# Design review of a minibinder against calpastatin

The target was calpastatin from Actinomycetes.

Target sequence: MTDDSPDLERFVRAQDAGGTYASALTELRAGTKRGHWMWFVLPQVSGLGRSETARTYAVSGLREARAYLRHPILGPRLRECADALDALDTDDPVRVLGPVDATKLRSSMTLFELAARDPEDAAPFARVLDHFFEGRRDDATTGILGS

Starting binder sequence: LEEFFRNPEKYPGNAGALYRRAQRGERPESREEAAFLVALEYLIRNGRIDLSSGRLTPAERAEVKALMIRLLARRPEGDWDYADAEEVAAA

A model of the two together, with the target as the first chain:
């Protein structure tokens, strides 16, 4: 299925609700996630999550991921989150996000690195992959996208 | 659940190896593995588990199992995060 959802606003609505984006960014800068925001702040490609929430905020493919990066709110926010993560002293993603969300981070950064227009635009996501994962991209994400 | 705890090469008998795979960003292979890791991280952060030996004591294993049961009851489809562990532990 190649449903390139035009409803990127679902991410904006979720991020803006109750000041959630501001809280998420604060938690990332502090190095410890506390809230339930992973699905829509650092989204991953469709097919990886099984919950209703994971399906709602799944990115359908590269076309939607590119649109996400071009979005005047979502693109800058995603880069801001990536920069916040790369600025942390720890390289242990489990301490920052917990063991399941560490996997989601790797998947999310792999997706958006692949969606980026050029190496400069990809750099924030590549730096996170280098910082926390020794540069290892997520094979599950690349597998879904190559399908 | 009891079958999960009986696989020492991969699961709670080798908790350190499983934790290190999570640190590498490797996806849990089952709902039970995901629940185990979420519970484990919560207990480590709260000083209830010392994973320096790479193995769990019987008391530590019992605590992990108790939280796993509550996580599975809370959201049967999985997809838990650290905050889910905090919430079930606080209840």
């Amino acid at each position: 299925m190649t449903d390139d959802s035009p409803d990127l606003e679902r991410f904006v609505r979720a991020q803006d609700a109750g000041g959630t984006y501001a809280s998420a960014l604060t938690e990332l800068r502090a190095g410890t996630k506390r809230g339930h925001w992973m699905w829509f702040v650092l989204p991953q490609v469709s097919g990886l999550g099984r919950s209703e929430t994971a399906r709602t905020y799944a990115v359908s493919g590269l076309r939607e991921a590119r649109a996400y990066l071009r979005h005047p709110i979502l693109g800058p926010r995603l880069r801001e989150c990536a920069d916040a993560l790369d600025a942390l002293d720890t390289d242990d993603p489990v301490r920052v996000l917990g063991p399941v969300d560490a996997t989601k981070l790797r998947s999310s950064m792999t997706l958006f690195e692949l969606a980026a227009r050029d190496p400069e635009d990809a750099a924030p996501f590549a730096r996170v992959l280098d910082h926390f994962f020794e540069g290892r991209r997520d094979d599950a994400t690349t597998g879904i996208l190559g399908s | 659940l009891e079958e999960f705890f009986r696989n020492p090469e991969k699961y709670p008998g080798n908790a350190g190896a499983l934790y290190r795979r999570a640190q590498r960003g490797e996806r849990p292979e089952s709902r039970e593995e995901a629940a185990f890791l979420v519970a484990l991280e919560y207990l480590i952060r709260n000083g209830r588990i010392d994973l320096s030996s790479g193995r769990l004591t019987p008391a530590e294993r019992a605590e992990v199992k108790a939280l796993m049961i509550r996580l599975l009851a809370r959201r049967p489809e999985g997809d838990w995060d650290y905050a889910d562990a905090e919430e079930v532990a606080a209840a």

Every structure and outcome here was computed rather than measured, so effects on binding are best read as informed guesses.

## Leu37→Gln

In a word, the prediction for Leu37→Gln was worse. In the starting design, which served as the baseline, Leu37 in the binder's third helix rested against target Pro99. Glutamine still reached that proline, but binder Glu41 left target Val94, and binder Arg45 traded its hydrogen bonds to the backbone of target Val94 and Arg95 for one to Lys33. A polar amide was probably a poorer partner for the nonpolar proline ring, and leucine stayed.

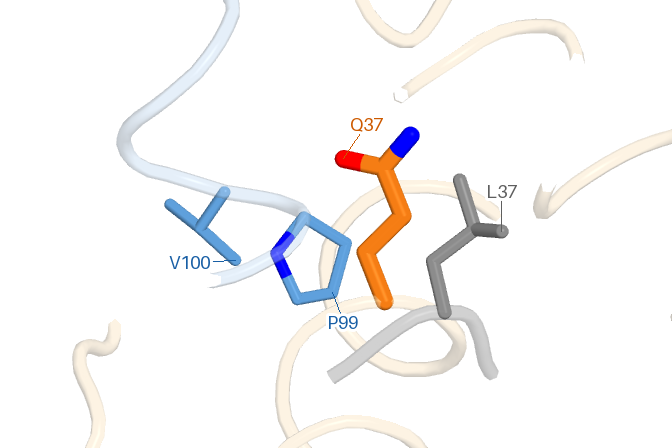
Leu37→Gln beside target Pro99 and Val100, with the old side chain in gray, the new one in orange and target residues in blue. In every panel, a dashed line is a polar contact in that particular model; the description keeps to bonds found in a majority of the models.

## Ala22→Trp

The predicted interface for Ala22→Trp was far worse than the baseline's. Ala22, in the binder's second helix, also lay against target Pro99. The mutant could not be placed reliably on the target, so there were no new contacts to interpret. Most likely a site that suited a methyl group had no room for an indole ring.

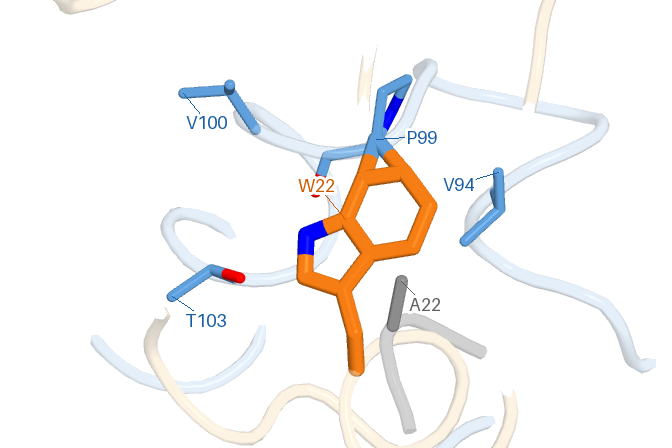
Ala22→Trp with target Val94, Pro99, Val100 and Thr103.

## Ala34→Val

With Ala34→Val, binding was expected to be poorer. Ala34, in the binder's third helix, only grazed target Val100. Valine made fuller contact with it, and binder Arg27 gained a contact with target Leu48. These additions did not explain the loss, although a β-branched residue is generally less comfortable in a helix than alanine.

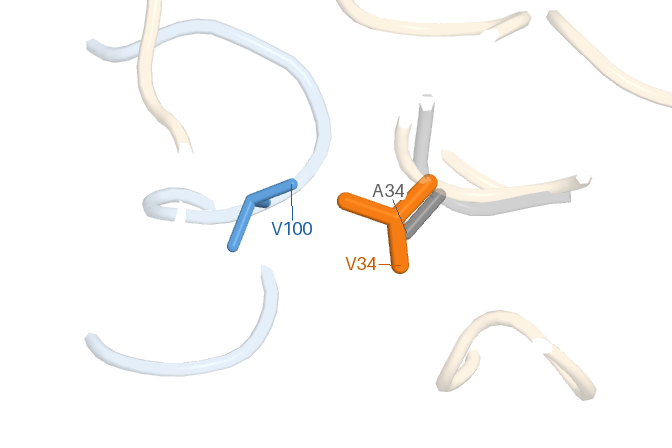
Ala34→Val beside target Val100.

## Glu87→Asp

Compared with the baseline, the binder carrying Glu87→Asp showed essentially no change in predicted affinity. Glu87, in the binder's fifth helix, hydrogen-bonded to target His36, which the shorter aspartate hardly reached. That bond apparently contributed little, but the swap offered no gain and was not kept.

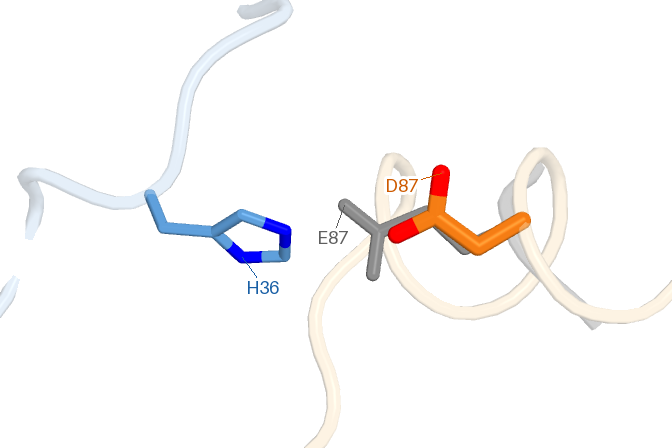
Glu87→Asp beside target His36.

## Gly25→Ala

Gly25→Ala against the baseline was a tie in modelled binding. Gly25, in a binder loop, made a backbone hydrogen bond to target Arg106. Alanine gave this up and instead nestled against target Thr103, Arg106 and Phe133. The new packing may have offset the lost bond, and glycine remained.

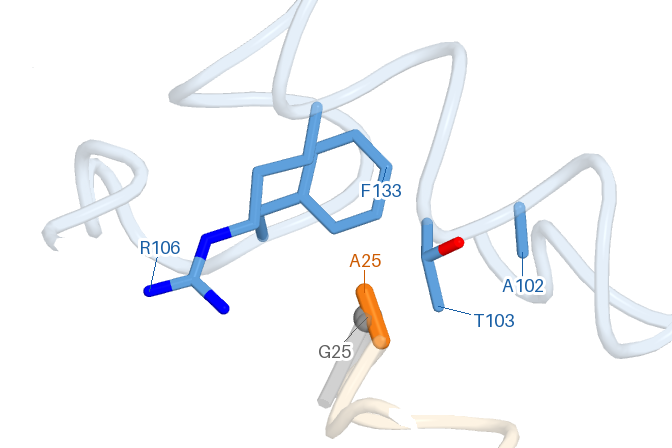
Gly25→Ala with target Ala102, Thr103, Arg106 and Phe133.

## Arg24→Leu

Once the binder acquired Arg24→Leu, the complex was predicted to be about as stable as before. Arg24, in the binder's second helix, made a backbone hydrogen bond to target Arg136 and lay against it, bringing two positive charges together. Leucine touched target Glu134 instead, while binder Glu26 formed a salt bridge with target Arg136. Better charge pairing plausibly balanced the missing hydrogen bond, and the baseline stood.

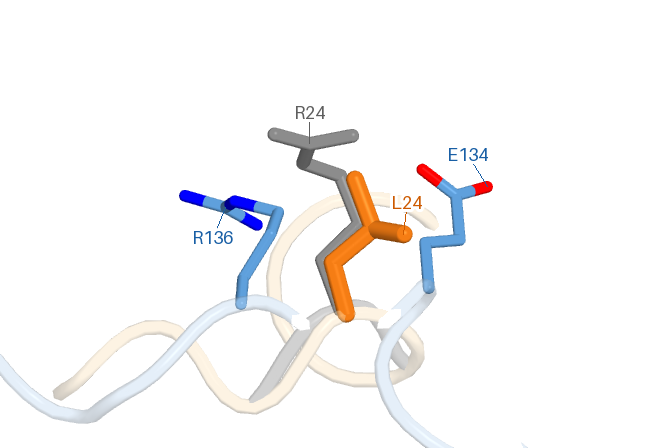
Arg24→Leu with target Glu134 and Arg136.

## Arg45→Tyr

The one-word forecast for Arg45→Tyr was worse. From the binder's third helix, Arg45 hydrogen-bonded to the backbone of target Val94 and Arg95, whereas tyrosine found no consistent partner. Arginine's long, flexible side chain is well suited to reaching backbone carbonyls, something a rigid ring apparently could not do here.

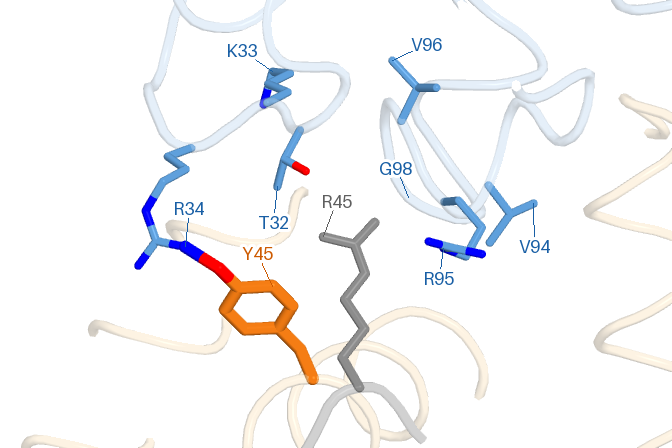
Arg45→Tyr with target residues including Lys33, Val94 and Arg95.

## Asp81→His

For Asp81→His, the computed interface was worse than the baseline's. Asp81, in a binder loop, formed a salt bridge with target Lys33 and a hydrogen bond with His36, though it also sat near the target's acidic Asp101. Histidine hydrogen-bonded to Lys33 and leaned on target Lys33, Arg34 and His36, while binder Glu77 lost contact with target Ser51. The charge pair was probably worth more than the extra packing and any relief from repulsion.

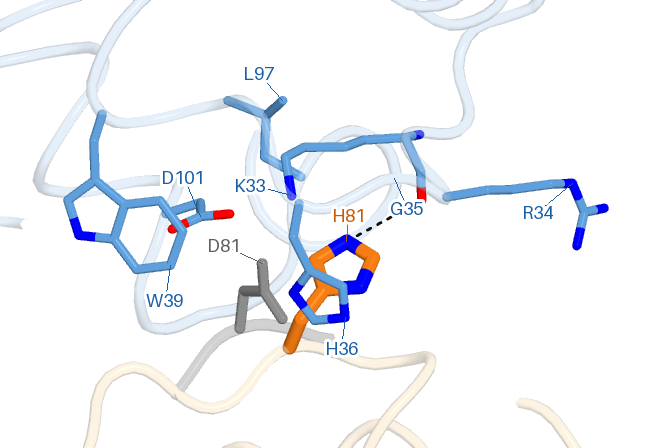
Asp81→His with target residues including Lys33, Arg34, His36 and Asp101.

## Arg27→Tyr

Making Arg27→Tyr was predicted to weaken binding. Binder loop residue Arg27 had a hydrogen bond to target Ser107 and a salt bridge to Asp138. Tyrosine hydrogen-bonded to both and also touched target Leu48 and Ala140, but it carried no charge. Elsewhere, binder Asp79 gained bonds to the target backbone, while binder Glu41 left target Val94 and binder Arg45 lost its backbone bonds. Those losses or the missing salt bridge could have been responsible.

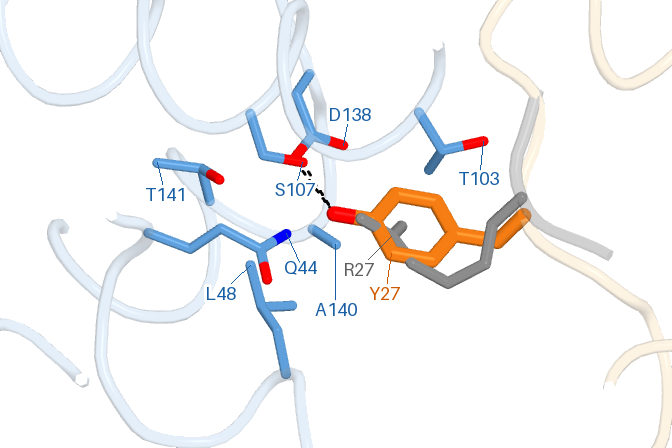
Arg27→Tyr with target residues including Leu48, Ser107, Asp138 and Ala140.

## Gln23→Asn

Relative to the baseline, the Gln23→Asn mutant showed a large loss of predicted affinity. Gln23, in the binder's second helix, hydrogen-bonded to target Asp92 and lay against both Asp92 and Val94. Asparagine retained only the Val94 contact. The amide was the same but its tether was one methylene shorter, suggesting that reach was critical.

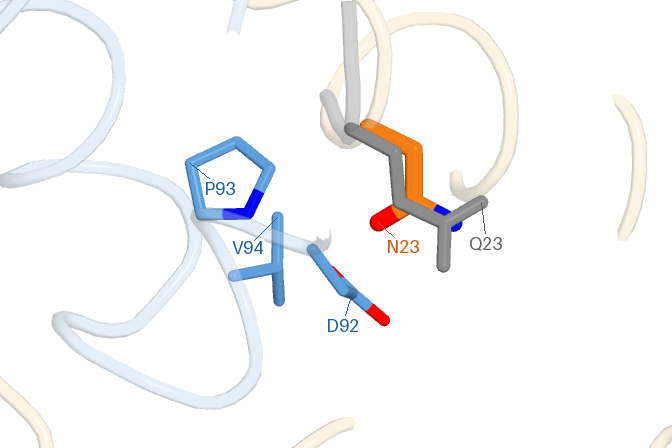
Gln23→Asn with target Asp92, Pro93 and Val94.

## Asp79→Phe

Between Asp79→Phe and the baseline, the advantage in predicted binding went to the baseline. Binder loop residue Asp79 hydrogen-bonded to target Trp39 and Ser51 and formed a salt bridge with Lys104. Phenylalanine merely brushed Trp39. Despite that aromatic neighbor, the site seemed to favor a carboxylate able to accept hydrogen bonds and pair with the lysine.

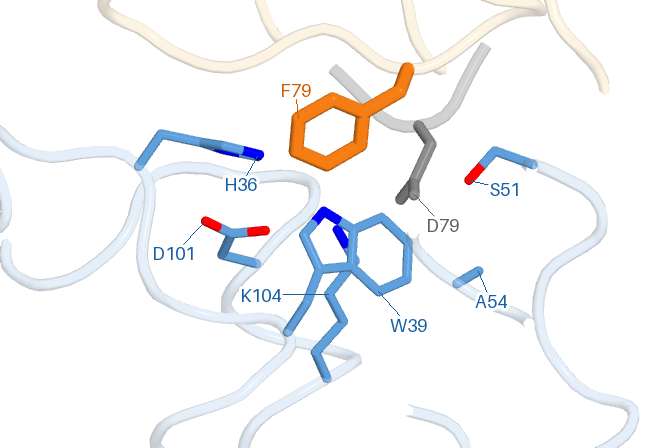
Asp79→Phe with target residues including Trp39, Ser51 and Lys104.

## Trp80→Tyr

With Trp80→Tyr in the binder, the complex was predicted to be more stable. Trp80, in a binder loop, only skimmed target Val100, and tyrosine made similarly faint contact with target Val100, Asp101 and Lys104. Such light contacts did not explain the gain, though the smaller ring may have let the loop settle more easily. This mutant became the baseline.

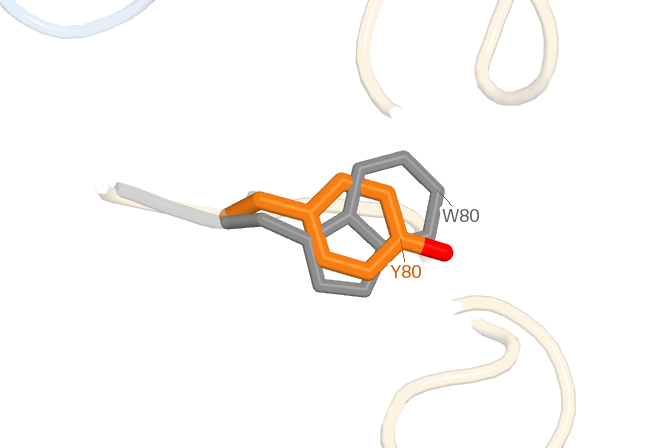
Trp80→Tyr, with no target residue near enough to be drawn.

## Asp79→Ser

Summed up briefly, the prediction for Asp79→Ser was far worse than for the new baseline. Serine lost the loop aspartate's bonds to target Trp39, Ser51 and Lys104, keeping only a slight touch on Ser51. The binder shifted on the target, and its Glu41, Glu77 and Asp81 lost their respective interactions with target Val94, Ser51 and Lys33. Since neither a large nonpolar nor a small polar residue could substitute, the carboxylate probably served as an anchor.

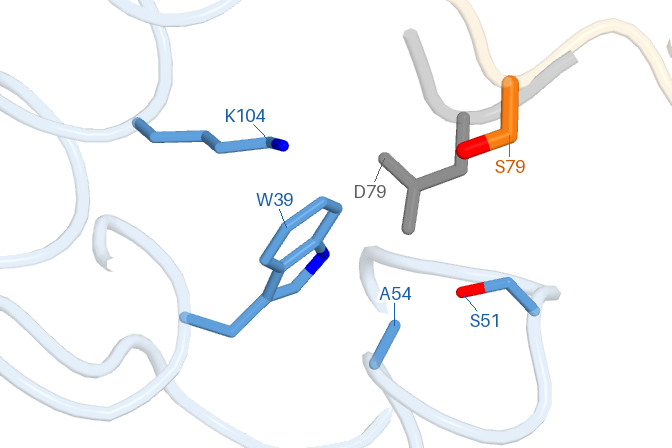
Asp79→Ser with target Trp39, Ser51, Ala54 and Lys104.

## Gly25→Ser

The modelled interface for Gly25→Ser was much poorer than the baseline's. In this baseline, the binder's loop glycine made backbone hydrogen bonds to target Thr103 and Arg106. Serine replaced them with packing against those residues and Phe133. Alanine had packed similarly without penalty in the earlier baseline, so the contacts did not fully explain the drop. Serine's hydroxyl may have been hard to accommodate.

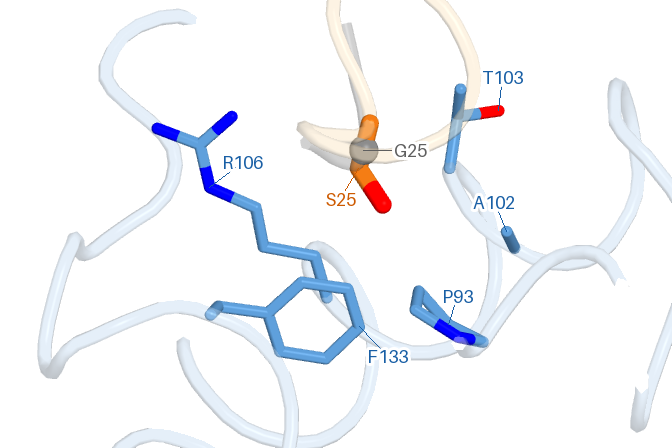
Gly25→Ser with target residues including Thr103, Arg106 and Phe133.

## Ala83→Asp

With Ala83→Asp, binding was expected to be far poorer. Ala83, in the binder's fifth helix, rested on target His36, and aspartate kept that contact while adding a hydrogen bond. However, binder Asp79 lost its bond to target Trp39 as it gained others to the target backbone, and binder Glu41 and Arg45 let go of target Val94. Another negative charge near the binder's acidic loop may have disturbed the fit.

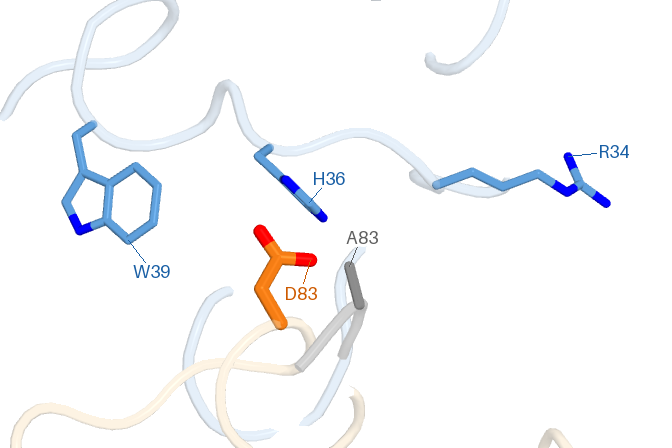
Ala83→Asp with target Arg34, His36 and Trp39.

## Ala34→Leu

Next to the baseline, the binder carrying Ala34→Leu showed a large drop in computed affinity. Like valine at this third-helix position, leucine pressed against target Val100, which alanine scarcely met. New contacts appeared elsewhere, but binder Glu41 left target Val94, and binder Arg45 lost its bonds to the target backbone. Both larger residues fared worse than alanine, suggesting that bulk here interfered with the seating of the helix.

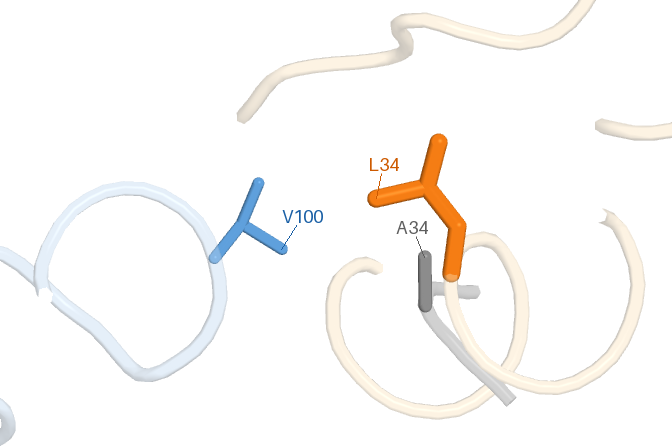
Ala34→Leu beside target Val100.

## Arg24→Ala

Arg24→Ala against the baseline gave the advantage in predicted binding to the mutant. Alanine at this second-helix position preserved the backbone hydrogen bond to target Arg136 while removing the positive side chain that had lain against it. Binder Glu26 gained salt bridges with target Arg106 and Arg136, and binder Tyr80 settled on target Val100 as binder Val38 left it. Leucine had also removed the charge but only tied, so the gain may have depended on keeping the backbone bond or adding the Arg106 bridge. The swap was kept.

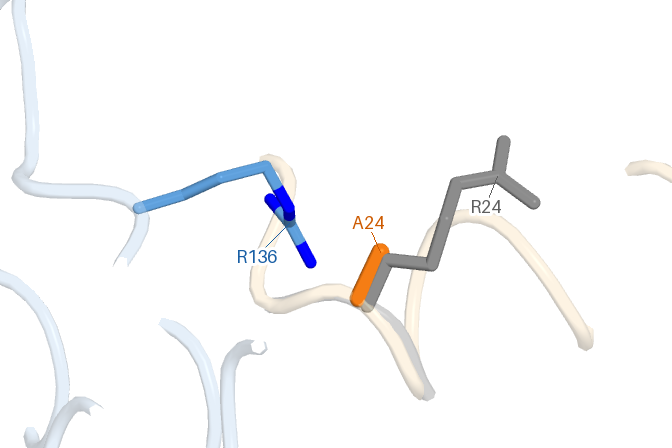
Arg24→Ala beside target Arg136.

## Arg24→Ala + Trp80→Tyr

The best design carried Arg24→Ala + Trp80→Tyr. It was predicted to bind far better than the starting design, and its interface was modelled with confidence.

Final binder sequence: LEEFFRNPEKYPGNAGALYRRAQAGERPESREEAAFLVALEYLIRNGRIDLSSGRLTPAERAEVKALMIRLLARRPEGDYDYADAEEVAAA

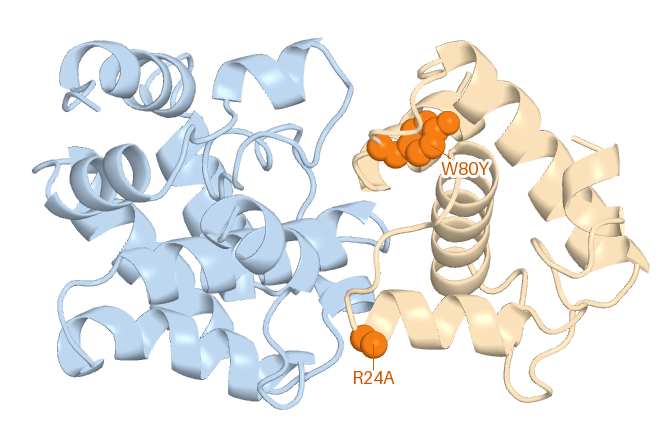
The whole final complex, with the target in pale blue, the binder in pale orange and the side chains of binder Ala24 and Tyr80 as orange spheres.

## What the predictions favored

The predictions favored polar binder side chains with the charge and reach to meet specific partners. Asp79 supplied a carboxylate for target Trp39, Ser51 and Lys104, and binder Asp81 supplied another for target Lys33. The binder's Gln23 needed its full length to reach target Asp92, and its Arg45 donated hydrogen bonds to the target backbone at Val94 and Arg95. Arginine was also preferred to tyrosine at binder position 27, near target Ser107.

Around target Pro99 and Val100, the preferred binder residues were a nonpolar leucine at position 37 and small alanines at 22 and 34. Elsewhere on the binder, alanine did best at 24, apparently leaving Glu26 free to pair with the target's arginines, and tyrosine did better than tryptophan at 80. Position 25 accepted glycine or alanine, and 87 accepted either acid.

The binder changes to avoid were added bulk at 22 or 34, serine at 25, aspartate at 83, and shortening or neutralizing the polar anchors. Extra contacts alone were a poor guide, since several mutants that gained them also loosened their hold around target Val94 and were predicted to bind worse.